# Nanobody edits against a DUF6314 protein

The target is a DUF6314 domain-containing protein from *Pseudonocardia thermophila*, or possibly one domain of it. The site consists mostly of strands, including H64 through R70, with a loop around T88 nearby.

Target sequence: MLSMAAEVSHAARRAFAGLAGDWHLTRTFEPGIGTFTGTATFSPVADDVLHYREEGELQLTDGHRGQAWREYDYRLVGDEIHICFAGTANAGKLLHRLRPGDGATTDVHLCVADTYTGHYDLSALPDRFVVEMDVHGPKKAYSSRTVFTR

Starting nanobody: DVQLVESGGGLVNPGGSLRLSCAASGRTSRIAAMGWFRQAPGKEREFVVAITWGGGTYDAVSLEGRFTISRDNAKNTVYLQINSLRPEDTAVYYCASMRKLPLDLQFDEEDFDYWGQGTLVTVSS

Predicted structure:
């Protein structure tokens, strides 16, 4: 019992540590919407918190391009990693819970009228990981796939 | 640098409508989004609505869809249409712009780089 709980907690701690540092990322938005290419950094701000910031260039298929950014806080909570919104309005609100192991995690976040389904493949940490996101609601329907490498 | 000039404020009756304009000049090719904030007497400035360079619009849920933003690409101008005006809509309305788009689409006041001087809207009681 204690050994099994410790093994699950070690997997979460290992994944959490494996995320830290700098990454290159490429994100594709479907159907045919565009791409985002840039860098991401997981910065330790506490023993159990990594601040995530991505910055890069958004390139839409309609010709629009420009700089974009996004932030989250990743929190180590027992055998889970909680991805929380950063920023003033939604600080601390939960987006997804990850249960790392040798495989992937899928979780769903509901935001008013929108549904955010995330699939997180952390199996190639610390060198690579993949995040897939499906978003749908009254006025939007798209998916994205992001590959992080270093 | 970007300069923003609001116009169209004034006195309106409850239930009426008003359209505000915000003309942008300067380095407008680097604008990722433009938006409107308002500040009622004695209150904190609050987000109203934004439009991204890609054309998406985002409004504060508490405003119940009464505020609509649009853009004239040729004039570098955004408009705020305010419908079904209420006395609590009395405020100074500010136009603002940002250089980098927040991908979580959270439009916090601190992320806007340039601000206009504001235009007063007064809804008679």

Residues are numbered sequentially along each chain, without an antibody numbering scheme. All structures and binding outcomes here are computed predictions, not measurements.

The starting binder relies mainly on CDR3, where L101 and L103 pair backbone to backbone with the target strand carrying Q67 and W69. From CDR2, W53 rests on target H64. Each variant is built from, and compared with, the current lead.

## Q106→Y

Is Q106→Y harmful or helpful? Very harmful, the prediction suggests. In CDR3, the binder's Q106 hydrogen-bonds to target N90. With tyrosine no reliable pose emerges, perhaps because the rigid ring cannot fit where the flexible amide does.

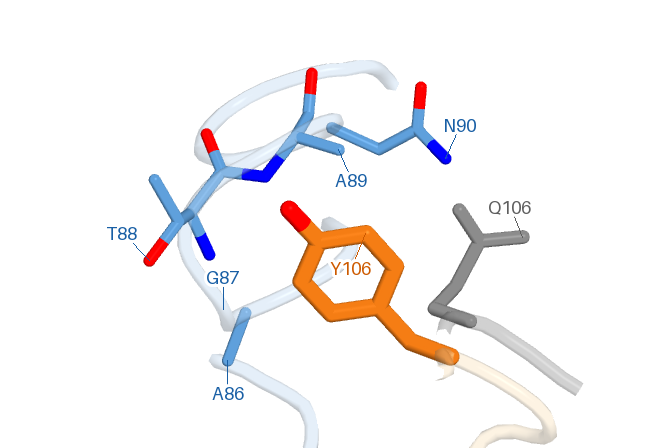
Q106→Y overlaid on the earlier pose near target T88, A89 and N90, with the old side chain gray, the new one orange and target residues blue. Each close-up shows one of several predicted models, with close polar atoms joined by dashes; only those that persist from model to model count as bonds in the text.

## P102→W/D108→A

Does P102→W/D108→A disrupt association with the target? Yes, predicted association is severely disrupted. The binder's P102 lies against target W69, and its D108 hydrogen-bonds to the backbone of target T88. The variant's placement is uncertain; losing proline's stiffness, adding bulk or removing the carboxylate could each contribute.

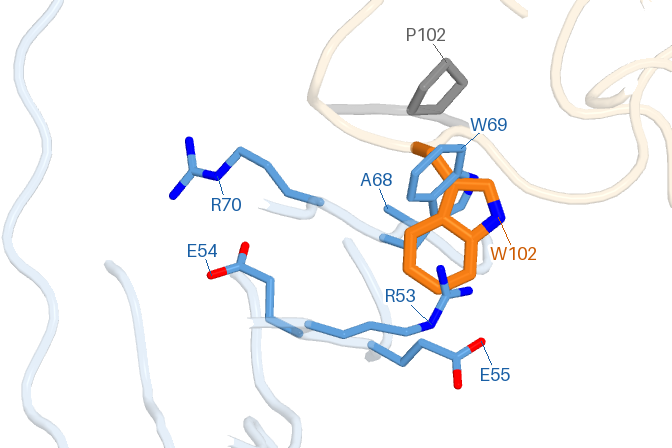
P102→W overlaid on the earlier pose near target E55, W69 and R70.

## W53→F

True or false: compared with the current lead, W53→F changes binding very little. False; predicted binding improves. Tryptophan touches target H64 and hydrogen-bonds to it through a backbone link. Phenylalanine gives up that bond but nestles against target L58, L60, H64, R65 and G66. The smaller, nonpolar ring seems to suit this leucine-lined patch, and F53 is carried forward.

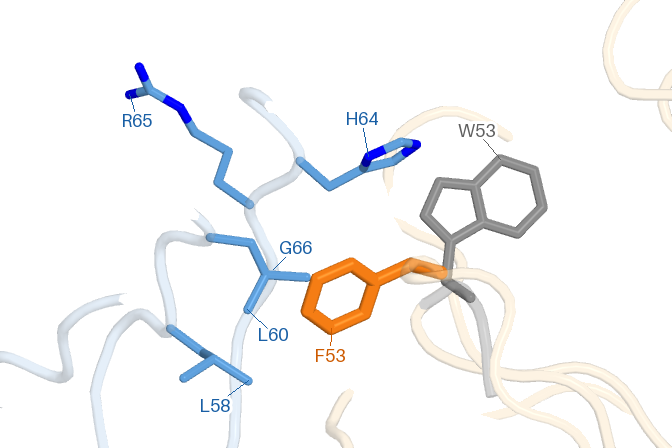
W53→F beside target L58, L60, H64, R65 and G66.

## R99→K/D108→E

Does R99→K/D108→E hurt binding? No, it is predicted to help. Binder position 99 only grazes target Q67 with either residue. At 108, aspartate now just brushes target T88, whereas the longer glutamate hydrogen-bonds to it. Extra reach may explain the gain, though neither edit is tested alone. Both join the lead.

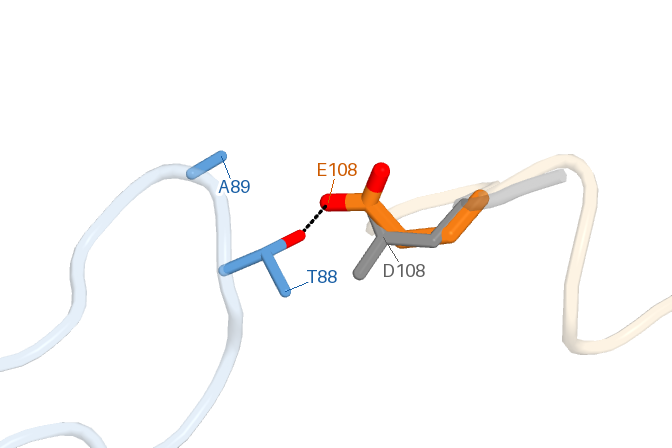
D108→E beside target T88 and A89.

## P102→F/L103→E

How does P102→F/L103→E affect the thermodynamic favorability of binding? In the model, it drops sharply. The binder's P102 rests on target W69, while its L103 sits among target F36, A68, W69 and R70. No dependable pose remains. Burying a charge in place of leucine is probably costly, but replacing proline may matter too.

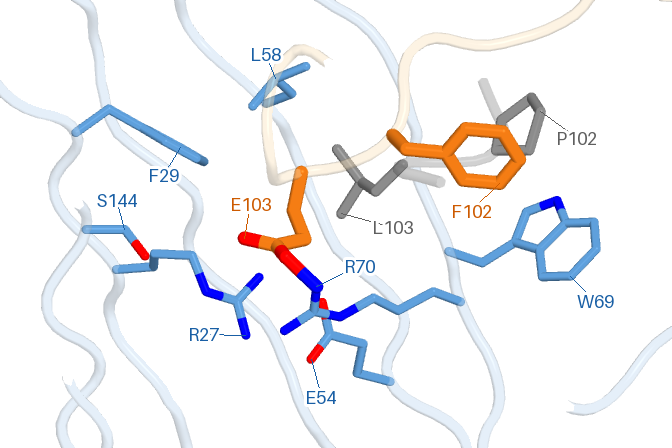
P102→F/L103→E near target R27, E54, W69 and R70.

## K100→Y/Q106→H

Is K100→Y/Q106→H harmful or helpful? Strongly harmful, by prediction. The binder's K100 forms a salt bridge with target E55 and lies along Q67, despite the like charge of target R53 nearby. Binder Q106 by now hardly reaches target N90. The variant has no trustworthy pose, and the lost lysine charge is a plausible, unproven cause.

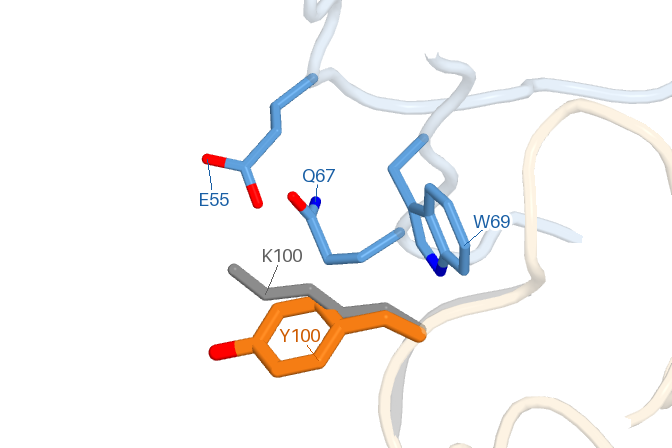
K100→Y overlaid on the earlier pose near target E55, Q67 and W69.

## F53→Y/L101→E

Does F53→Y/L101→E disrupt association? Yes, modeled association is badly disrupted. The binder's F53 covers the target's leucine patch, and its L101 leans on target A68 while pairing with the strand. Both edits bring polar groups to largely nonpolar contacts, which may be why the model cannot settle on a pose.

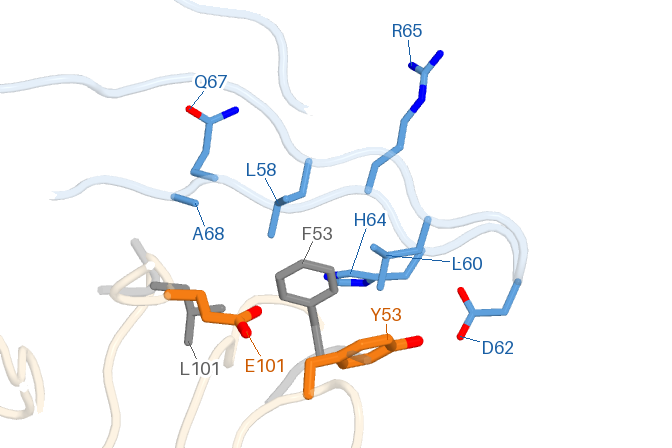
F53→Y/L101→E near target L58, L60, H64, Q67 and A68.

## L101→I/D111→H

True or false: L101→I/D111→H changes binding very little. False; computed binding improves. The binder's I101 keeps the backbone bonds to target Q67 and W69 and the contact with A68. Its H111 lies against target W69, as aspartate did. These unchanged contacts do not explain the gain, although isoleucine generally favors strand conformations and histidine can stack on tryptophan. The lead takes both edits.

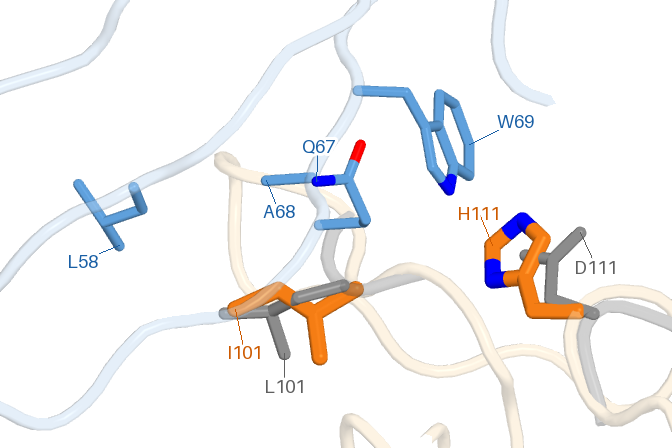
L101→I/D111→H beside target L58, Q67, A68 and W69.

## K99→R/K100→W

Does K99→R/K100→W hurt binding? Yes, predicted binding suffers greatly, and no clear pose is found. Binder position 99, which only skims target Q67, returns to its starting residue. Suspicion therefore falls more on binder W100, which cannot form a salt bridge with target E55, though the edits are not separated.

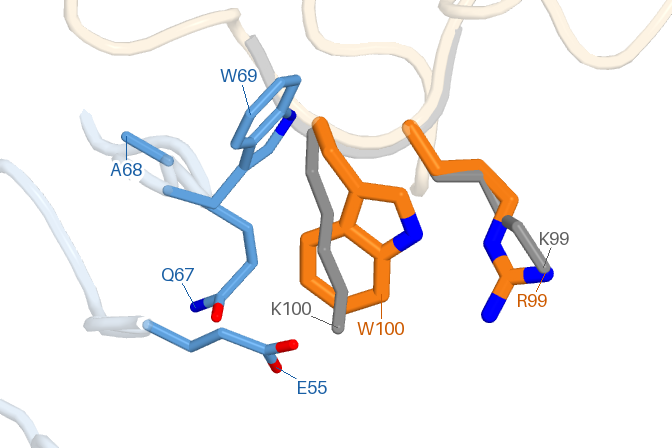
K99→R/K100→W overlaid on the earlier pose near target E55, Q67 and W69.

## G54→Y/L103→Y

How does G54→Y/L103→Y affect the favorability of binding? It is computed to fall steeply. The binder's G54, in CDR2, lightly touches target L60 and H64, and its L103 fits against target F36 and its neighbors. A large ring could crowd either spot, but the pose is too uncertain to tell.

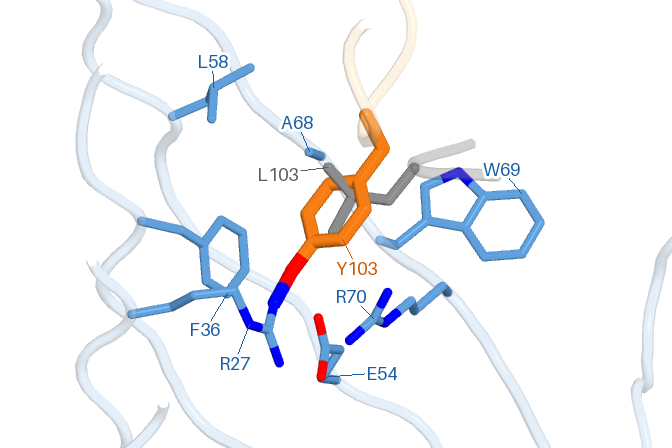
L103→Y near target F36, A68, W69 and R70.

## K100→H/L103→I

Is K100→H/L103→I harmful or helpful? Very harmful, according to the model, which finds no convincing pose. At binder position 100, histidine is shorter and mostly neutral, a poor partner for target E55. At 103, isoleucine stays hydrophobic but branches earlier, possibly spoiling the fit against target F36. Either could be responsible.

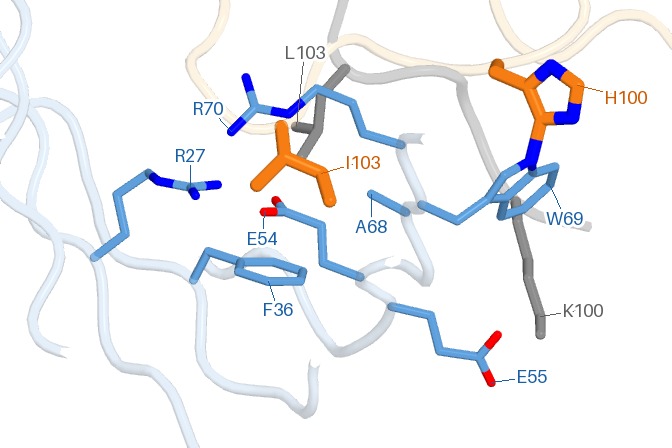
K100→H/L103→I near target F36, E55, W69 and R70.

## G54→P/E110→D

Does G54→P/E110→D disrupt association? Yes, it is expected to weaken greatly. The binder's new proline presses on target L60 and H64, but neighboring F53 loses its hold on those residues and on L58. In CDR3, binder position 110 loses its faint touch on target T88. Proline may displace the more useful ring, though it is not tested alone.

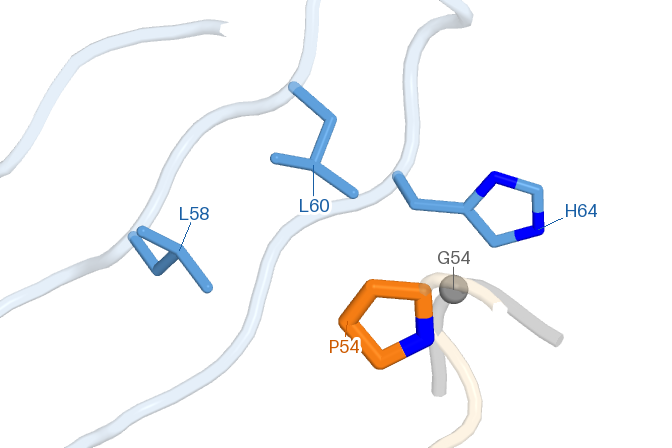
G54→P beside target L58, L60 and H64.

## K100→D

True or false: K100→D changes binding very little. False; predicted binding deteriorates drastically, leaving no reliable pose. This single edit shows that the binder's lysine matters in the model. Aspartate removes the salt bridge and would bring a negative charge toward target E55. Relieving the repulsion with target R53 apparently cannot compensate.

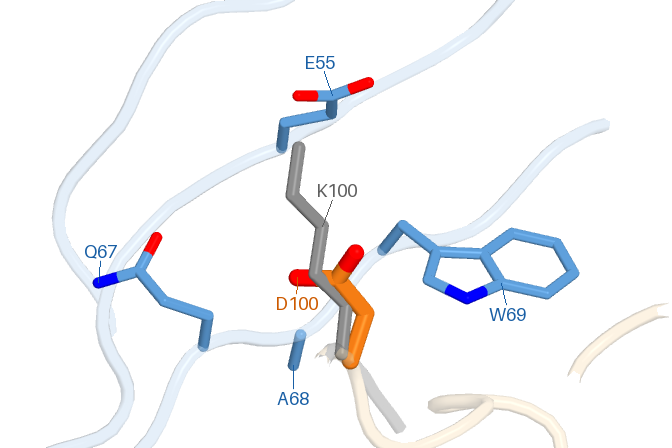
K100→D overlaid on the earlier pose near target E55, Q67 and W69.

## F53→S/K100→F

Does F53→S/K100→F hurt binding? Yes, the modeled loss is large, and the binder adopts a different pose. Its S53 hydrogen-bonds to target H64 but lacks the ring's broad packing. Its F100 leans on target W69, with no salt bridge to E55. The new contacts seem poor substitutes for the old.

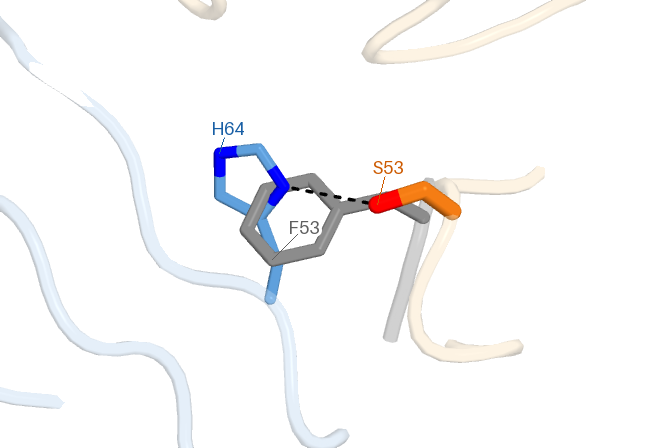
F53→S beside target H64, with the old binder overlaid on the new pose.

## F53→W

How does F53→W affect the favorability of binding? The prediction has it falling a long way. The binder's restored tryptophan touches target L60, H64, R65 and G66 but misses L58, and binder I101 loses contact with target A68. The larger ring probably sits less well and may unsettle CDR3.

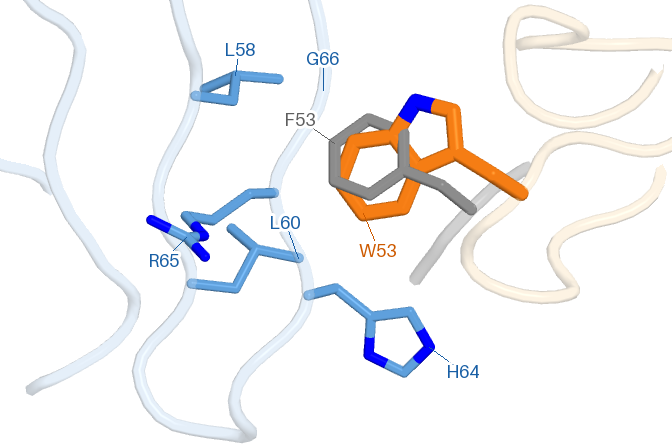
F53→W beside target L58, L60, H64, R65 and G66.

## M34→V

Is M34→V harmful or helpful? Neither, the prediction suggests. This CDR1 position in the binder makes no lasting target contact with either side chain, so little change is unsurprising. The lead keeps methionine.

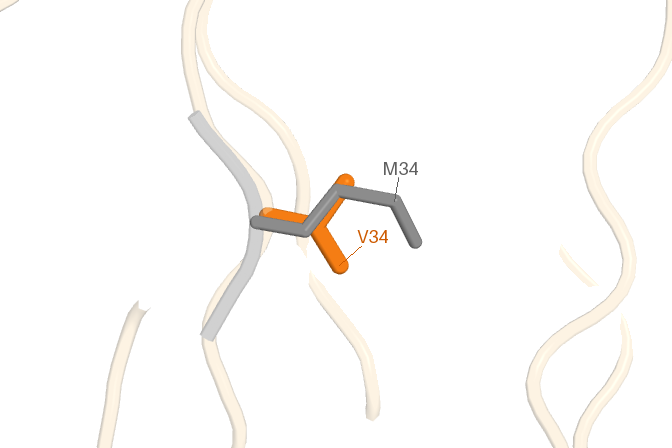
M34→V, with no target residue close enough to be drawn.

## L103→H/E110→A

Does L103→H/E110→A disrupt association? Yes, computed association is heavily disrupted, and the pose becomes uncertain. Binder E110 only brushes target T88, while L103 is central to the interface. A polar ring against target F36 and A68 is the likelier problem, although the pair leaves this unproven.

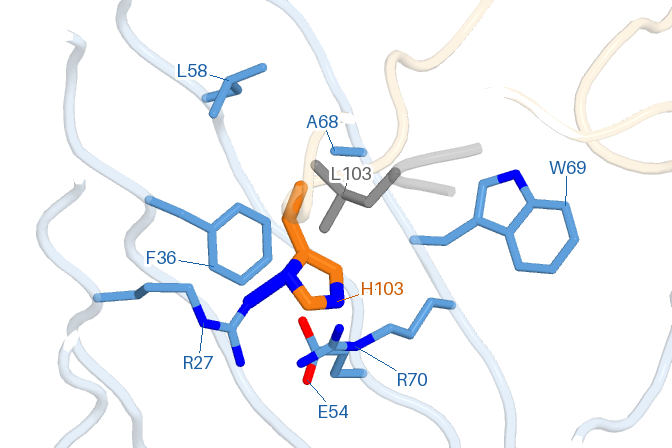
L103→H near target F36, A68, W69 and R70.

## I101→F/E108→D

True or false: I101→F/E108→D changes binding very little. False; predicted binding deteriorates markedly. The binder's F101 keeps the strand pairing and the contact with target A68. Its D108 hydrogen-bonds to the backbone of target T88, which E108 only grazes in the current lead. Binder K100, L103 and D104 gain packing on target E55, L58 and R70 respectively, yet binder F53 loses L58. That loss may matter, but the contacts do not clearly explain so large a drop.

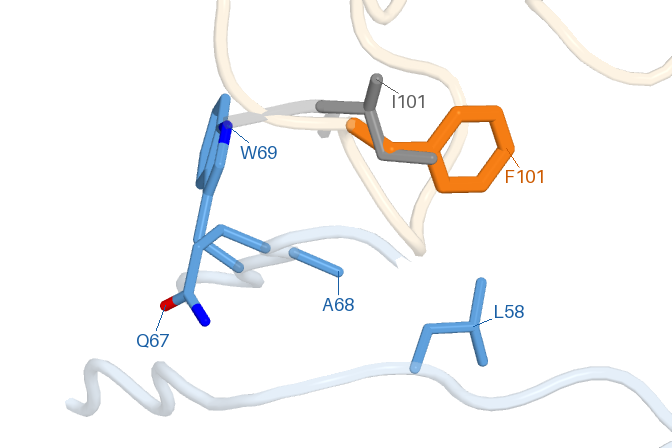
I101→F beside target L58, Q67, A68 and W69.

## What this target wants from a binder

The best design carries W53→F/R99→K/L101→I/D108→E/D111→H. It has a confidently modeled interface and is predicted to bind far better than the start.

Final nanobody: DVQLVESGGGLVNPGGSLRLSCAASGRTSRIAAMGWFRQAPGKEREFVVAITFGGGTYDAVSLEGRFTISRDNAKNTVYLQINSLRPEDTAVYYCASMKKIPLDLQFEEEHFDYWGQGTLVTVSS

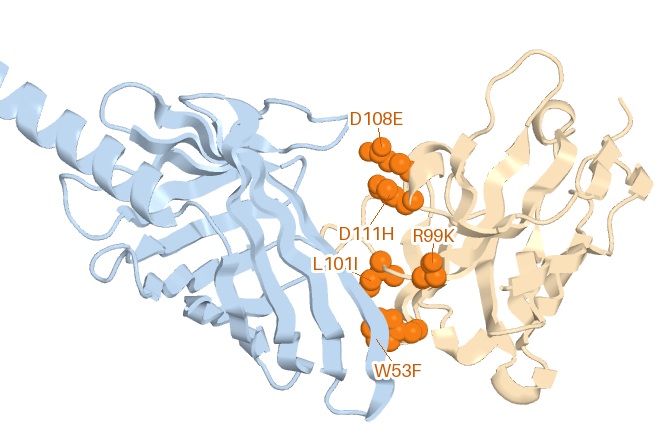
The final complex, with the target pale blue, the binder pale orange and side chains that differ from the start as orange spheres.

The predictions favor a binder whose CDR3 pairs with the target's Q67–W69 strand and holds a lysine at 100 for target E55. In CDR2, they favor phenylalanine at 53, spread over target L58, L60 and H64. Single edits support both of these side-chain choices.

Paired edits give less certain support to a branched hydrophobic residue at binder position 101, proline at 102 and leucine at 103, which together cover target F36 and A68 through R70. Histidine at 111 fits against target W69, while the binder's K99 and E108 remain peripheral.

The predictions argue against giving up the positive charge at binder position 100, putting polar or bulky side chains at 101–103, enlarging G54 or placing tyrosine at 106. They also caution against new contacts gained at the expense of the fit between binder F53 and target L58.